# Fitting a minibinder to a Mycobacteroides thioesterase

Target thioesterase sequence: MIADTSTAPNPSNLTEFVNNIVALSVPLIHRMGVTALDVVPGRATSMIPLEGNTNHIGTLYAGALFTLAESVGGALAIGTFDMTQYYPIVKGFSIAYRNPAVSDVRVEARIDAQKAAEVMAIADETGKADFDIECELLDSAGVVVANSYGKYQLRRHGT

Starting 93-residue binder: DDDDDFEEFLEEFLEKLKDGQFKEAIRILYEEVKKNKDNIDDLAPKLTQALKEFLKKHKSPEYIFIVKALLGFVLGAKNDDFEDFFEWFLKRR

Backbone model:
Amino acid sequence: MIADTSTAPNPSNLTEFVNNIVALSVPLIHRMGVTALDVVPGRATSMIPLEGNTNHIGTLYAGALFTLAESVGGALAIGTFDMTQYYPIVKGFSIAYRNPAVSDVRVEARIDAQKAAEVMAIADETGKADFDIECELLDSAGVVVANSYGKYQLRRHGT
Amino acid sequence: DDDDDFEEFLEEFLEKLKDGQFKEAIRILYEEVKKNKDNIDDLAPKLTQALKEFLKKHKSPEYIFIVKALLGFVLGAKNDDFEDFFEWFLKRR
């Protein structure tokens, strides 16, 4: 089964759907202000505000940056895969902090159509399939404040 | 009356959900949302309560996730173009 790459009639509906699921499923992420800004099949962009997430010296708390980076893979999976057939989980995650963040921070996650199709095919055959997402977290000036590597799994319902 | 119609919808919807027929459950929900577009504020709390009670009885990860996804659909139903989005979503493979 090849992932449908057709654009939703209004891309903001998929983004809102992702934000609604996250708010309902993981209220902590929602309370931190993590928000999906743009979600289409194969690509998700999220942000976290500096305000409310500062550490003891006024930069973005490392755990908040972790939360942003970890959650964007979930947003990607919800936007890319059919939630009536699959749900995503996180198997492992690492992050390296490169520069202090003194602004809001954004992140983009991607999975190409061929890889998404391979993930679905494996999940259909065995009930689950792993995929990895690497990201750069950017401040408002485009400076990389962190790099992340997430190990995710797509699970088929009923397995 | 309207209460009888809602209960008929709910019975069919929850049966499909319990049986793991999630696309059919979403189709049933979509038709109910479309029929009640002007009254979403009345529909959403009743559906939310029913889904919360369903989840008390069905605690597997897939049921937990799909219930949250279904509530996400209902929250988006107030959008003027929700019908196009639901139709696109239902056609996904």

The site spans the target's helical face from Asn13 to Ser25, the stretch from Ile78 to Pro88, and loops near both chain ends. All structures and outcomes here are computed, not measured.

Each variant edits the parent, the best binder so far. Edited positions always belong to the binder.

## 1. Positions 65, 68 and 85

After phenylalanine 65 to methionine, lysine 68 to methionine and phenylalanine 85 to tyrosine, how well does the binder bind?

Prediction: Probably far less well, with no reliable pose. In the parent, Phe65 covers target Met83, Tyr87 and Pro88, Lys68 hydrogen-bonds to target Leu24's backbone, and Phe85 meets target Asn13, Leu14 and Phe17. Any of the edits could be responsible.

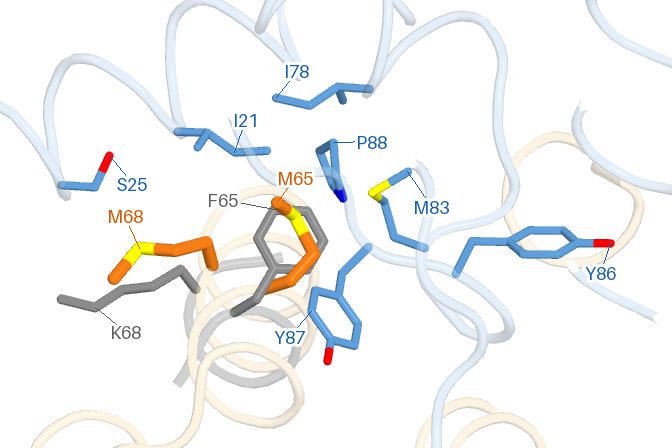
Phenylalanine 65 and lysine 68 to methionine near target Ser25, Met83 and Tyr87, with old side chains gray, new ones orange and target residues blue. Throughout, dashed lines are the polar contacts of just the one model drawn; a bond that most other predictions lack is treated as absent in the text.

## 2. Positions 72, 92 and 93

How do glycine 72 to phenylalanine, arginine 92 to methionine and arginine 93 to alanine affect affinity?

Prediction: It falls far short of the parent's, and the pose is uncertain. Gly72's backbone hydrogen-bonds to target Asn20, so a ring may not fit. Methionine cannot replace Arg92's hydrogen bonds to the backbone of target Gly79 and Thr80, and alanine shortens the side chain touching target Met1.

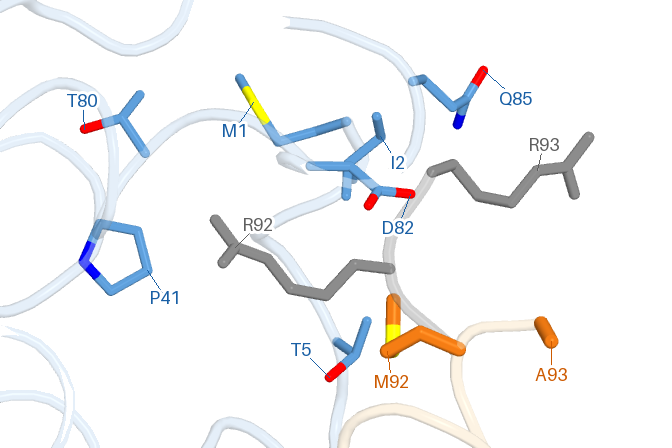
Arginine 92 to methionine and arginine 93 to alanine near target Met1 and Thr80.

## 3. Position 22

Would phenylalanine 22 to serine hold the target more firmly?

Prediction: No, less firmly. From helix 2, the ring rests on target Thr84 and His157. Serine reaches only Thr84, suggesting that the ring's broad surface matters.

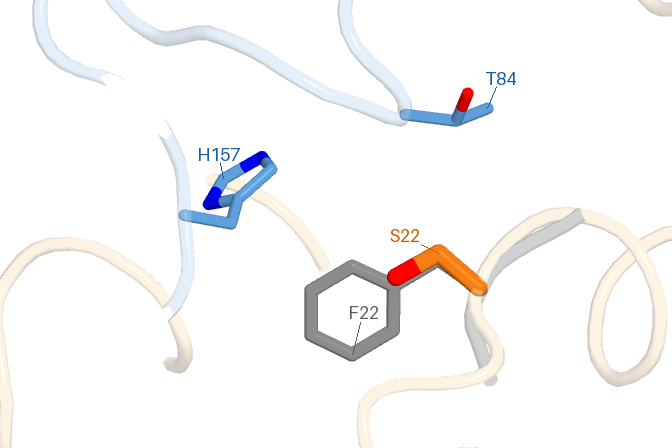
Phenylalanine 22 to serine beside target Thr84 and His157.

## 4. Position 92

Should arginine 92 to phenylalanine weaken binding?

Prediction: Yes, it is weaker. This loop residue trades hydrogen bonds with target Gly79 and Thr80 for packing against target Met1 and Ala3, apparently a poor exchange. Binder Leu75 also loses target Asn20.

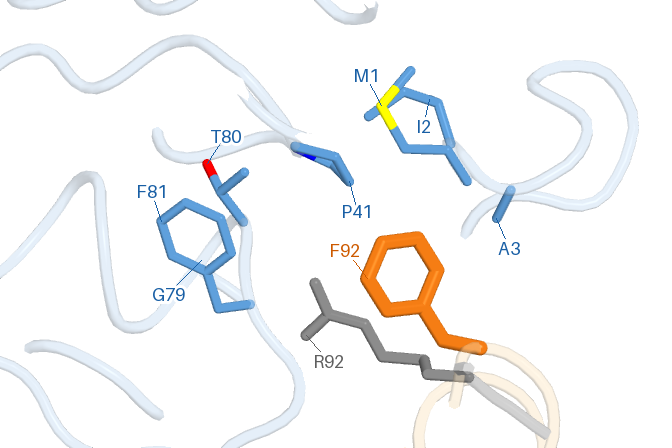
Arginine 92 to phenylalanine near target Met1, Ala3, Gly79 and Thr80.

## 5. Positions 23, 66 and 89

What follows lysine 23 to asparagine, isoleucine 66 to arginine and phenylalanine 89 to aspartate?

Prediction: Probably much weaker binding, without a dependable pose. Asparagine cannot keep Lys23's salt bridge to target Asp82. Charges also replace Ile66, which grazes target Met83, and Phe89, which lies against target Phe17 and Met83. Burying them could be costly.

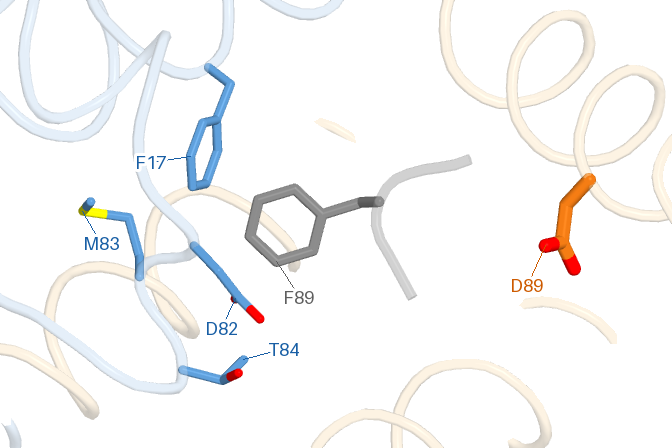
Phenylalanine 89 to aspartate, overlaid on the parent's pose near target Phe17 and Met83.

## 6. Position 22

How does phenylalanine 22 to aspartate compare with the parent?

Prediction: It falls far short, and its placement is uncertain. Like serine, aspartate lacks the ring that meets target Thr84 and His157. Its charge may explain the larger penalty.

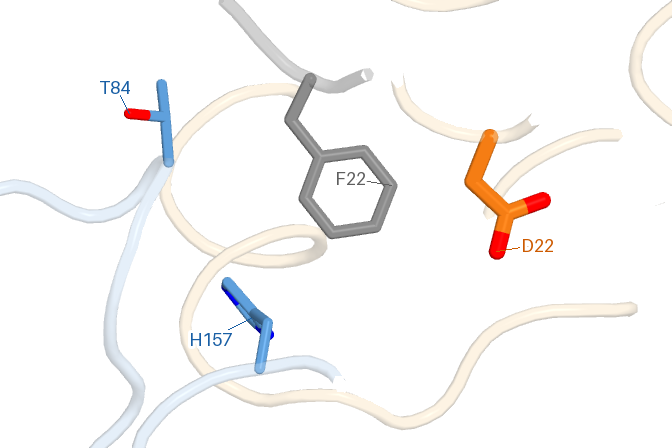
Phenylalanine 22 to aspartate, overlaid on the parent's pose beside target Thr84 and His157.

## 7. Positions 23, 62 and 81

Would lysine 23 to tyrosine, glutamate 62 to leucine and aspartate 81 to histidine tighten the grip?

Prediction: No, it is far looser, with no trustworthy pose. The edits remove Lys23's charge beside target Asp82, Glu62's beside target Tyr87 and His157, and the carboxylate through which Asp81 can hydrogen-bond to target Asn10 and Asn13. Their effects cannot be separated.

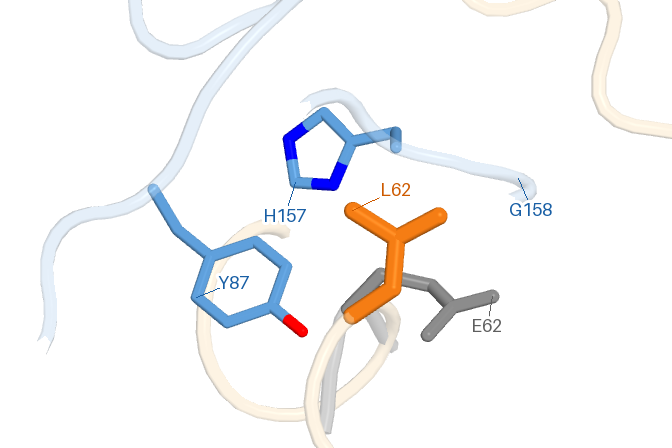
Glutamate 62 to leucine, overlaid on the parent's pose near target Tyr87 and His157.

## 8. Position 93

Should arginine 93 to serine bind worse?

Prediction: No, about the same. The binder's last residue leaves target Met1 and hydrogen-bonds to target Asp82, while binder Asn79 loses its bond to target Asn13. The chain end seems tolerant. The parent stays.

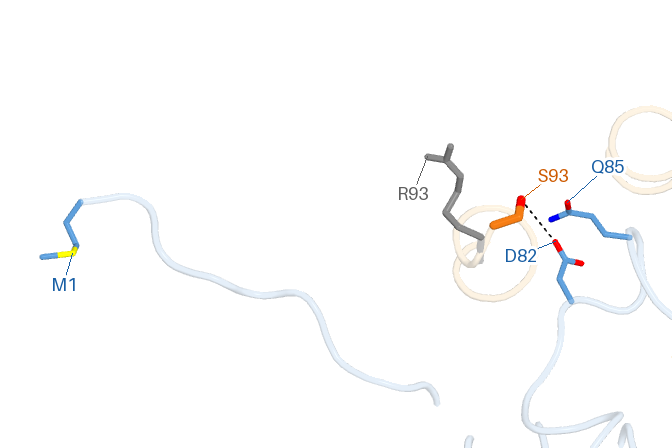
Arginine 93 to serine near target Met1 and Asp82.

## 9. Position 69

After alanine 69 to valine, how well does the binder bind?

Prediction: Probably far better. On helix 4, alanine only brushes target Phe17 and Ile21. Valine settles against both and reaches target Met83, likely filling a hydrophobic gap. That apparently outweighs losses elsewhere, including binder Lys68's hydrogen bond to target Leu24. This variant becomes the parent.

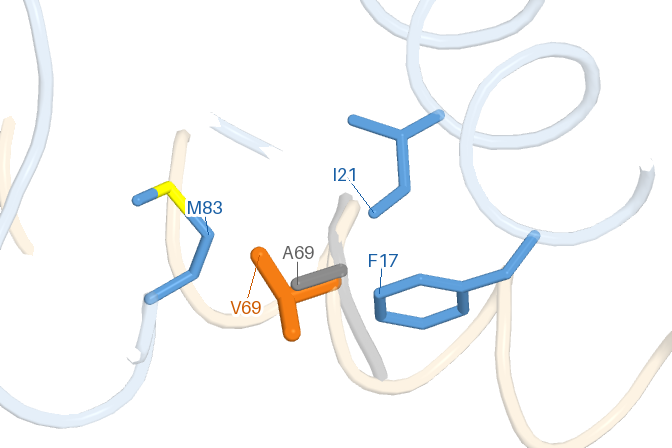
Alanine 69 to valine among target Phe17, Ile21 and Met83.

## 10. Positions 23, 65 and 91

How does changing lysine 23, phenylalanine 65 and lysine 91, each to tyrosine, affect affinity?

Prediction: It drops far below the parent's. Tyr23 gives up the salt bridge to target Asp82, Tyr65 adds contact with target Pro88, and Tyr91 finds no lasting partner. Despite new contacts elsewhere, binder Val69 loses target Phe17 and Ile21, which may be the greater cost.

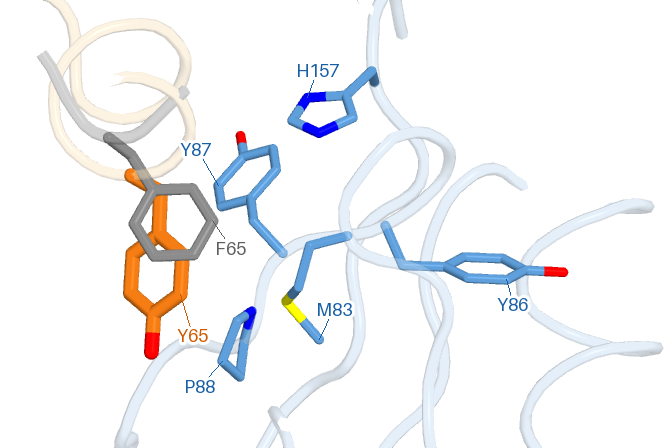
Phenylalanine 65 to tyrosine near target Met83, Tyr87 and Pro88.

## 11. Positions 22, 72 and 93

Would phenylalanine 22 to proline, glycine 72 to leucine and arginine 93 to leucine hold more firmly?

Prediction: No, much less firmly, and the pose is doubtful. Proline removes the ring from target Thr84 and His157 and may distort helix 2. Leucine 72 could crowd target Phe17 and Asn20. Arg93 has only glancing contacts to lose.

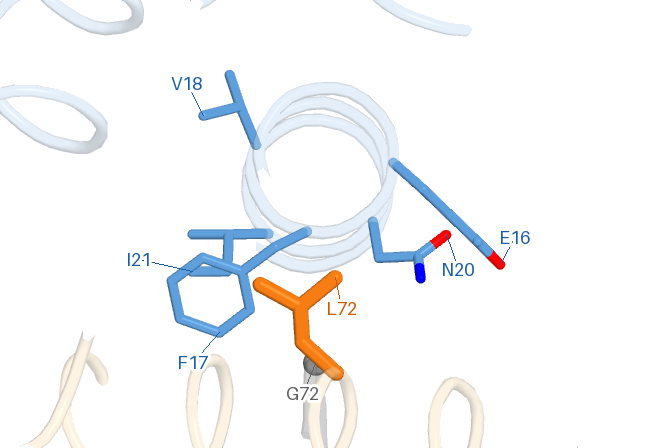
Glycine 72 to leucine, overlaid on the parent's pose near target Phe17, Asn20 and Ile21.

## 12. Positions 16, 72 and 89

Should lysine 16 to arginine, glycine 72 to alanine and phenylalanine 89 to tyrosine weaken binding?

Prediction: No, they should strengthen it. Where glycine skims the surface, Ala72 nestles against target Phe17, Asn20 and Ile21. Tyr89 keeps target Phe17 and adds a hydrogen bond to target Met83's backbone. Position 16 has no steady contact either way. No edit can be credited alone, and all three enter the new parent.

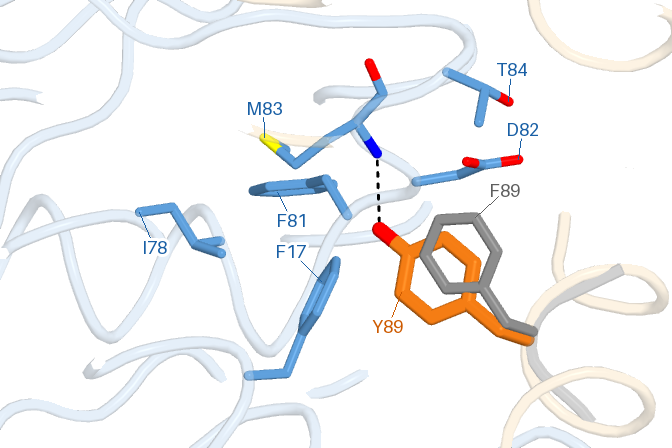
Phenylalanine 89 to tyrosine near target Phe17, Asp82 and Met83.

## 13. Positions 2, 73 and 76

What follows aspartate 2 to lysine, phenylalanine 73 to methionine and glycine 76 to leucine?

Prediction: Probably much the same binding. Position 2 stays off the interface, Met73 preserves the contact with target Phe17, and Leu76 newly reaches target Glu16 and Phe17. Binder Trp88 loses target Thr7, so gains and losses may cancel. The parent stays.

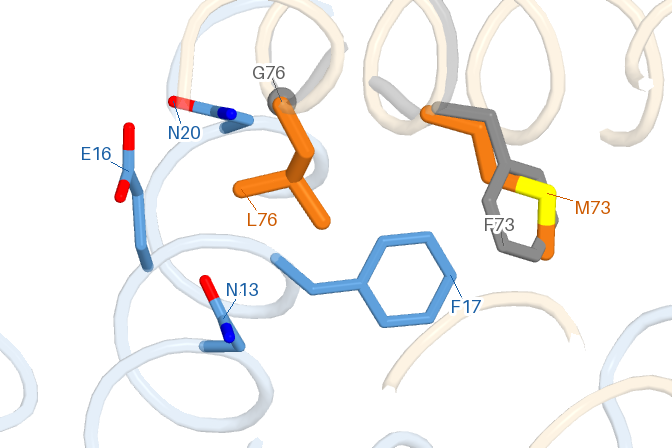
Glycine 76 to leucine and phenylalanine 73 to methionine near target Glu16 and Phe17.

## 14. Position 13

How does phenylalanine 13 to leucine compare with the parent?

Prediction: It matches closely. Neither hydrophobic side chain makes steady target contact from helix 1, and the edit is not kept.

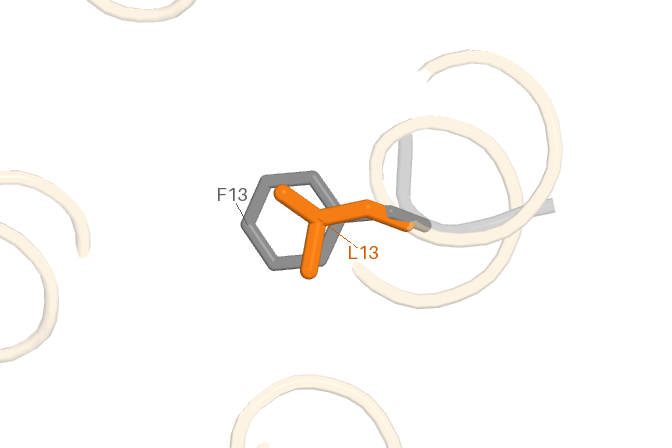
Phenylalanine 13 to leucine, with no target residue near enough to draw.

## 15. Position 46

Would lysine 46 to alanine hold more firmly?

Prediction: No, about as firmly. This helix 3 position lies away from the target, and both residues suit a helix. The parent stays.

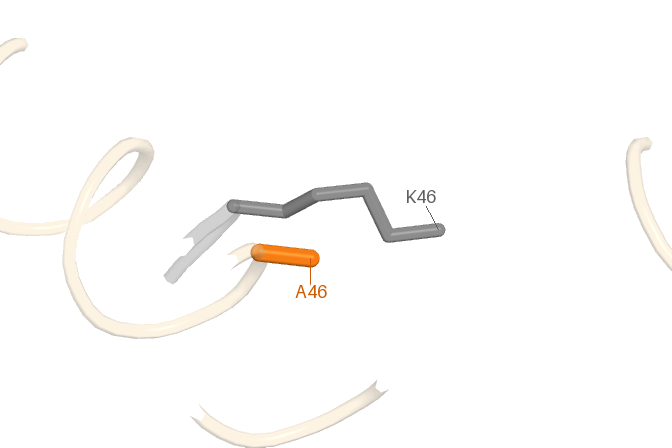
Lysine 46 to alanine, with no target residue close enough to show.

## 16. Positions 62, 65 and 68

Should glutamate 62 to glutamine, phenylalanine 65 to methionine and lysine 68 to arginine bind worse?

Prediction: Yes, worse. Gln62 and Arg68 keep their predecessors' partners, and Met65 adds target Ile78 to Met83 and Tyr87. Binder Ala72 loses target Asn20, but the contacts do not clearly explain the decline.

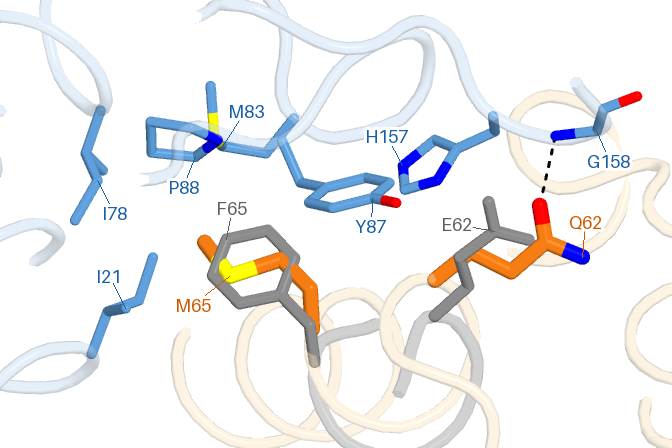
Phenylalanine 65 to methionine and glutamate 62 to glutamine near target Met83, Tyr87 and His157.

## 17. Positions 71, 72 and 89

After leucine 71 to tryptophan, alanine 72 to isoleucine and tyrosine 89 to asparagine, how well does the binder bind?

Prediction: Probably far less well, with no convincing pose. Leu71 grazes target Leu24 and Ala72 already meets target Phe17, Asn20 and Ile21, so added bulk may push helix 4 away. Asparagine also removes Tyr89's ring from target Phe17.

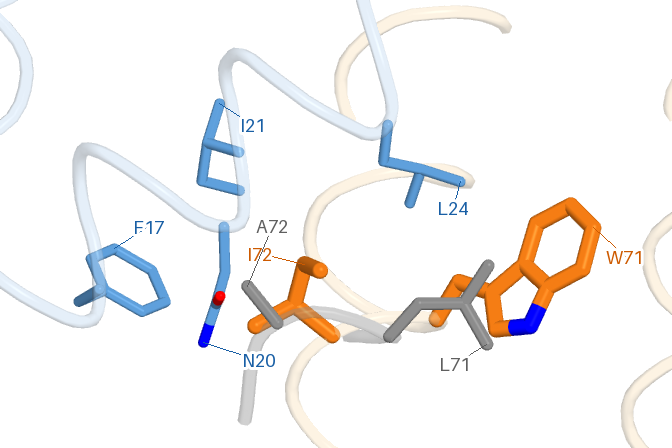
Alanine 72 to isoleucine and leucine 71 to tryptophan near target Phe17, Ile21 and Leu24.

## What this target wants

Variant 12 is the best design, with a confidently modelled interface and far stronger predicted binding than the start. It carries Arg16, Val69, Ala72 and Tyr89.

Final binder: DDDDDFEEFLEEFLERLKDGQFKEAIRILYEEVKKNKDNIDDLAPKLTQALKEFLKKHKSPEYIFIVKVLLAFVLGAKNDDFEDFFEWYLKRR

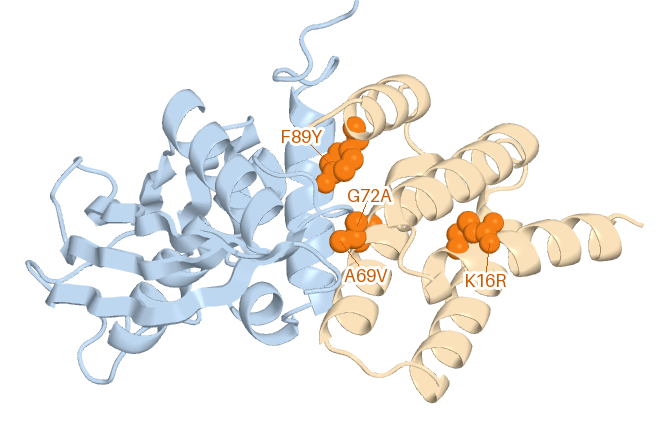
The final complex, target pale blue and binder pale orange, with side chains changed from the start as orange spheres.

The predictions favor close hydrophobic packing around target Phe17, Ile21 and Met83. Valine at binder position 69 has the clearest support. Alanine at 72 and tyrosine at 89 are favored jointly, and the final model places binder Phe65, Phe85 and Trp88 on neighboring surfaces.

At the edges, they favor binder Phe22 against target Thr84 and His157, and binder Arg92 bonding to the target's backbone. Binder Lys23's salt bridge to target Asp82 also looks worth keeping, though it is never tested alone.

They argue against small polar or acidic residues at 22 and phenylalanine at 92. Bulk at 72 and loss of the ring at 65 or 89 also accompany weaker predicted binding, always alongside other edits. Binder positions 13, 46 and 93 appear more forgiving.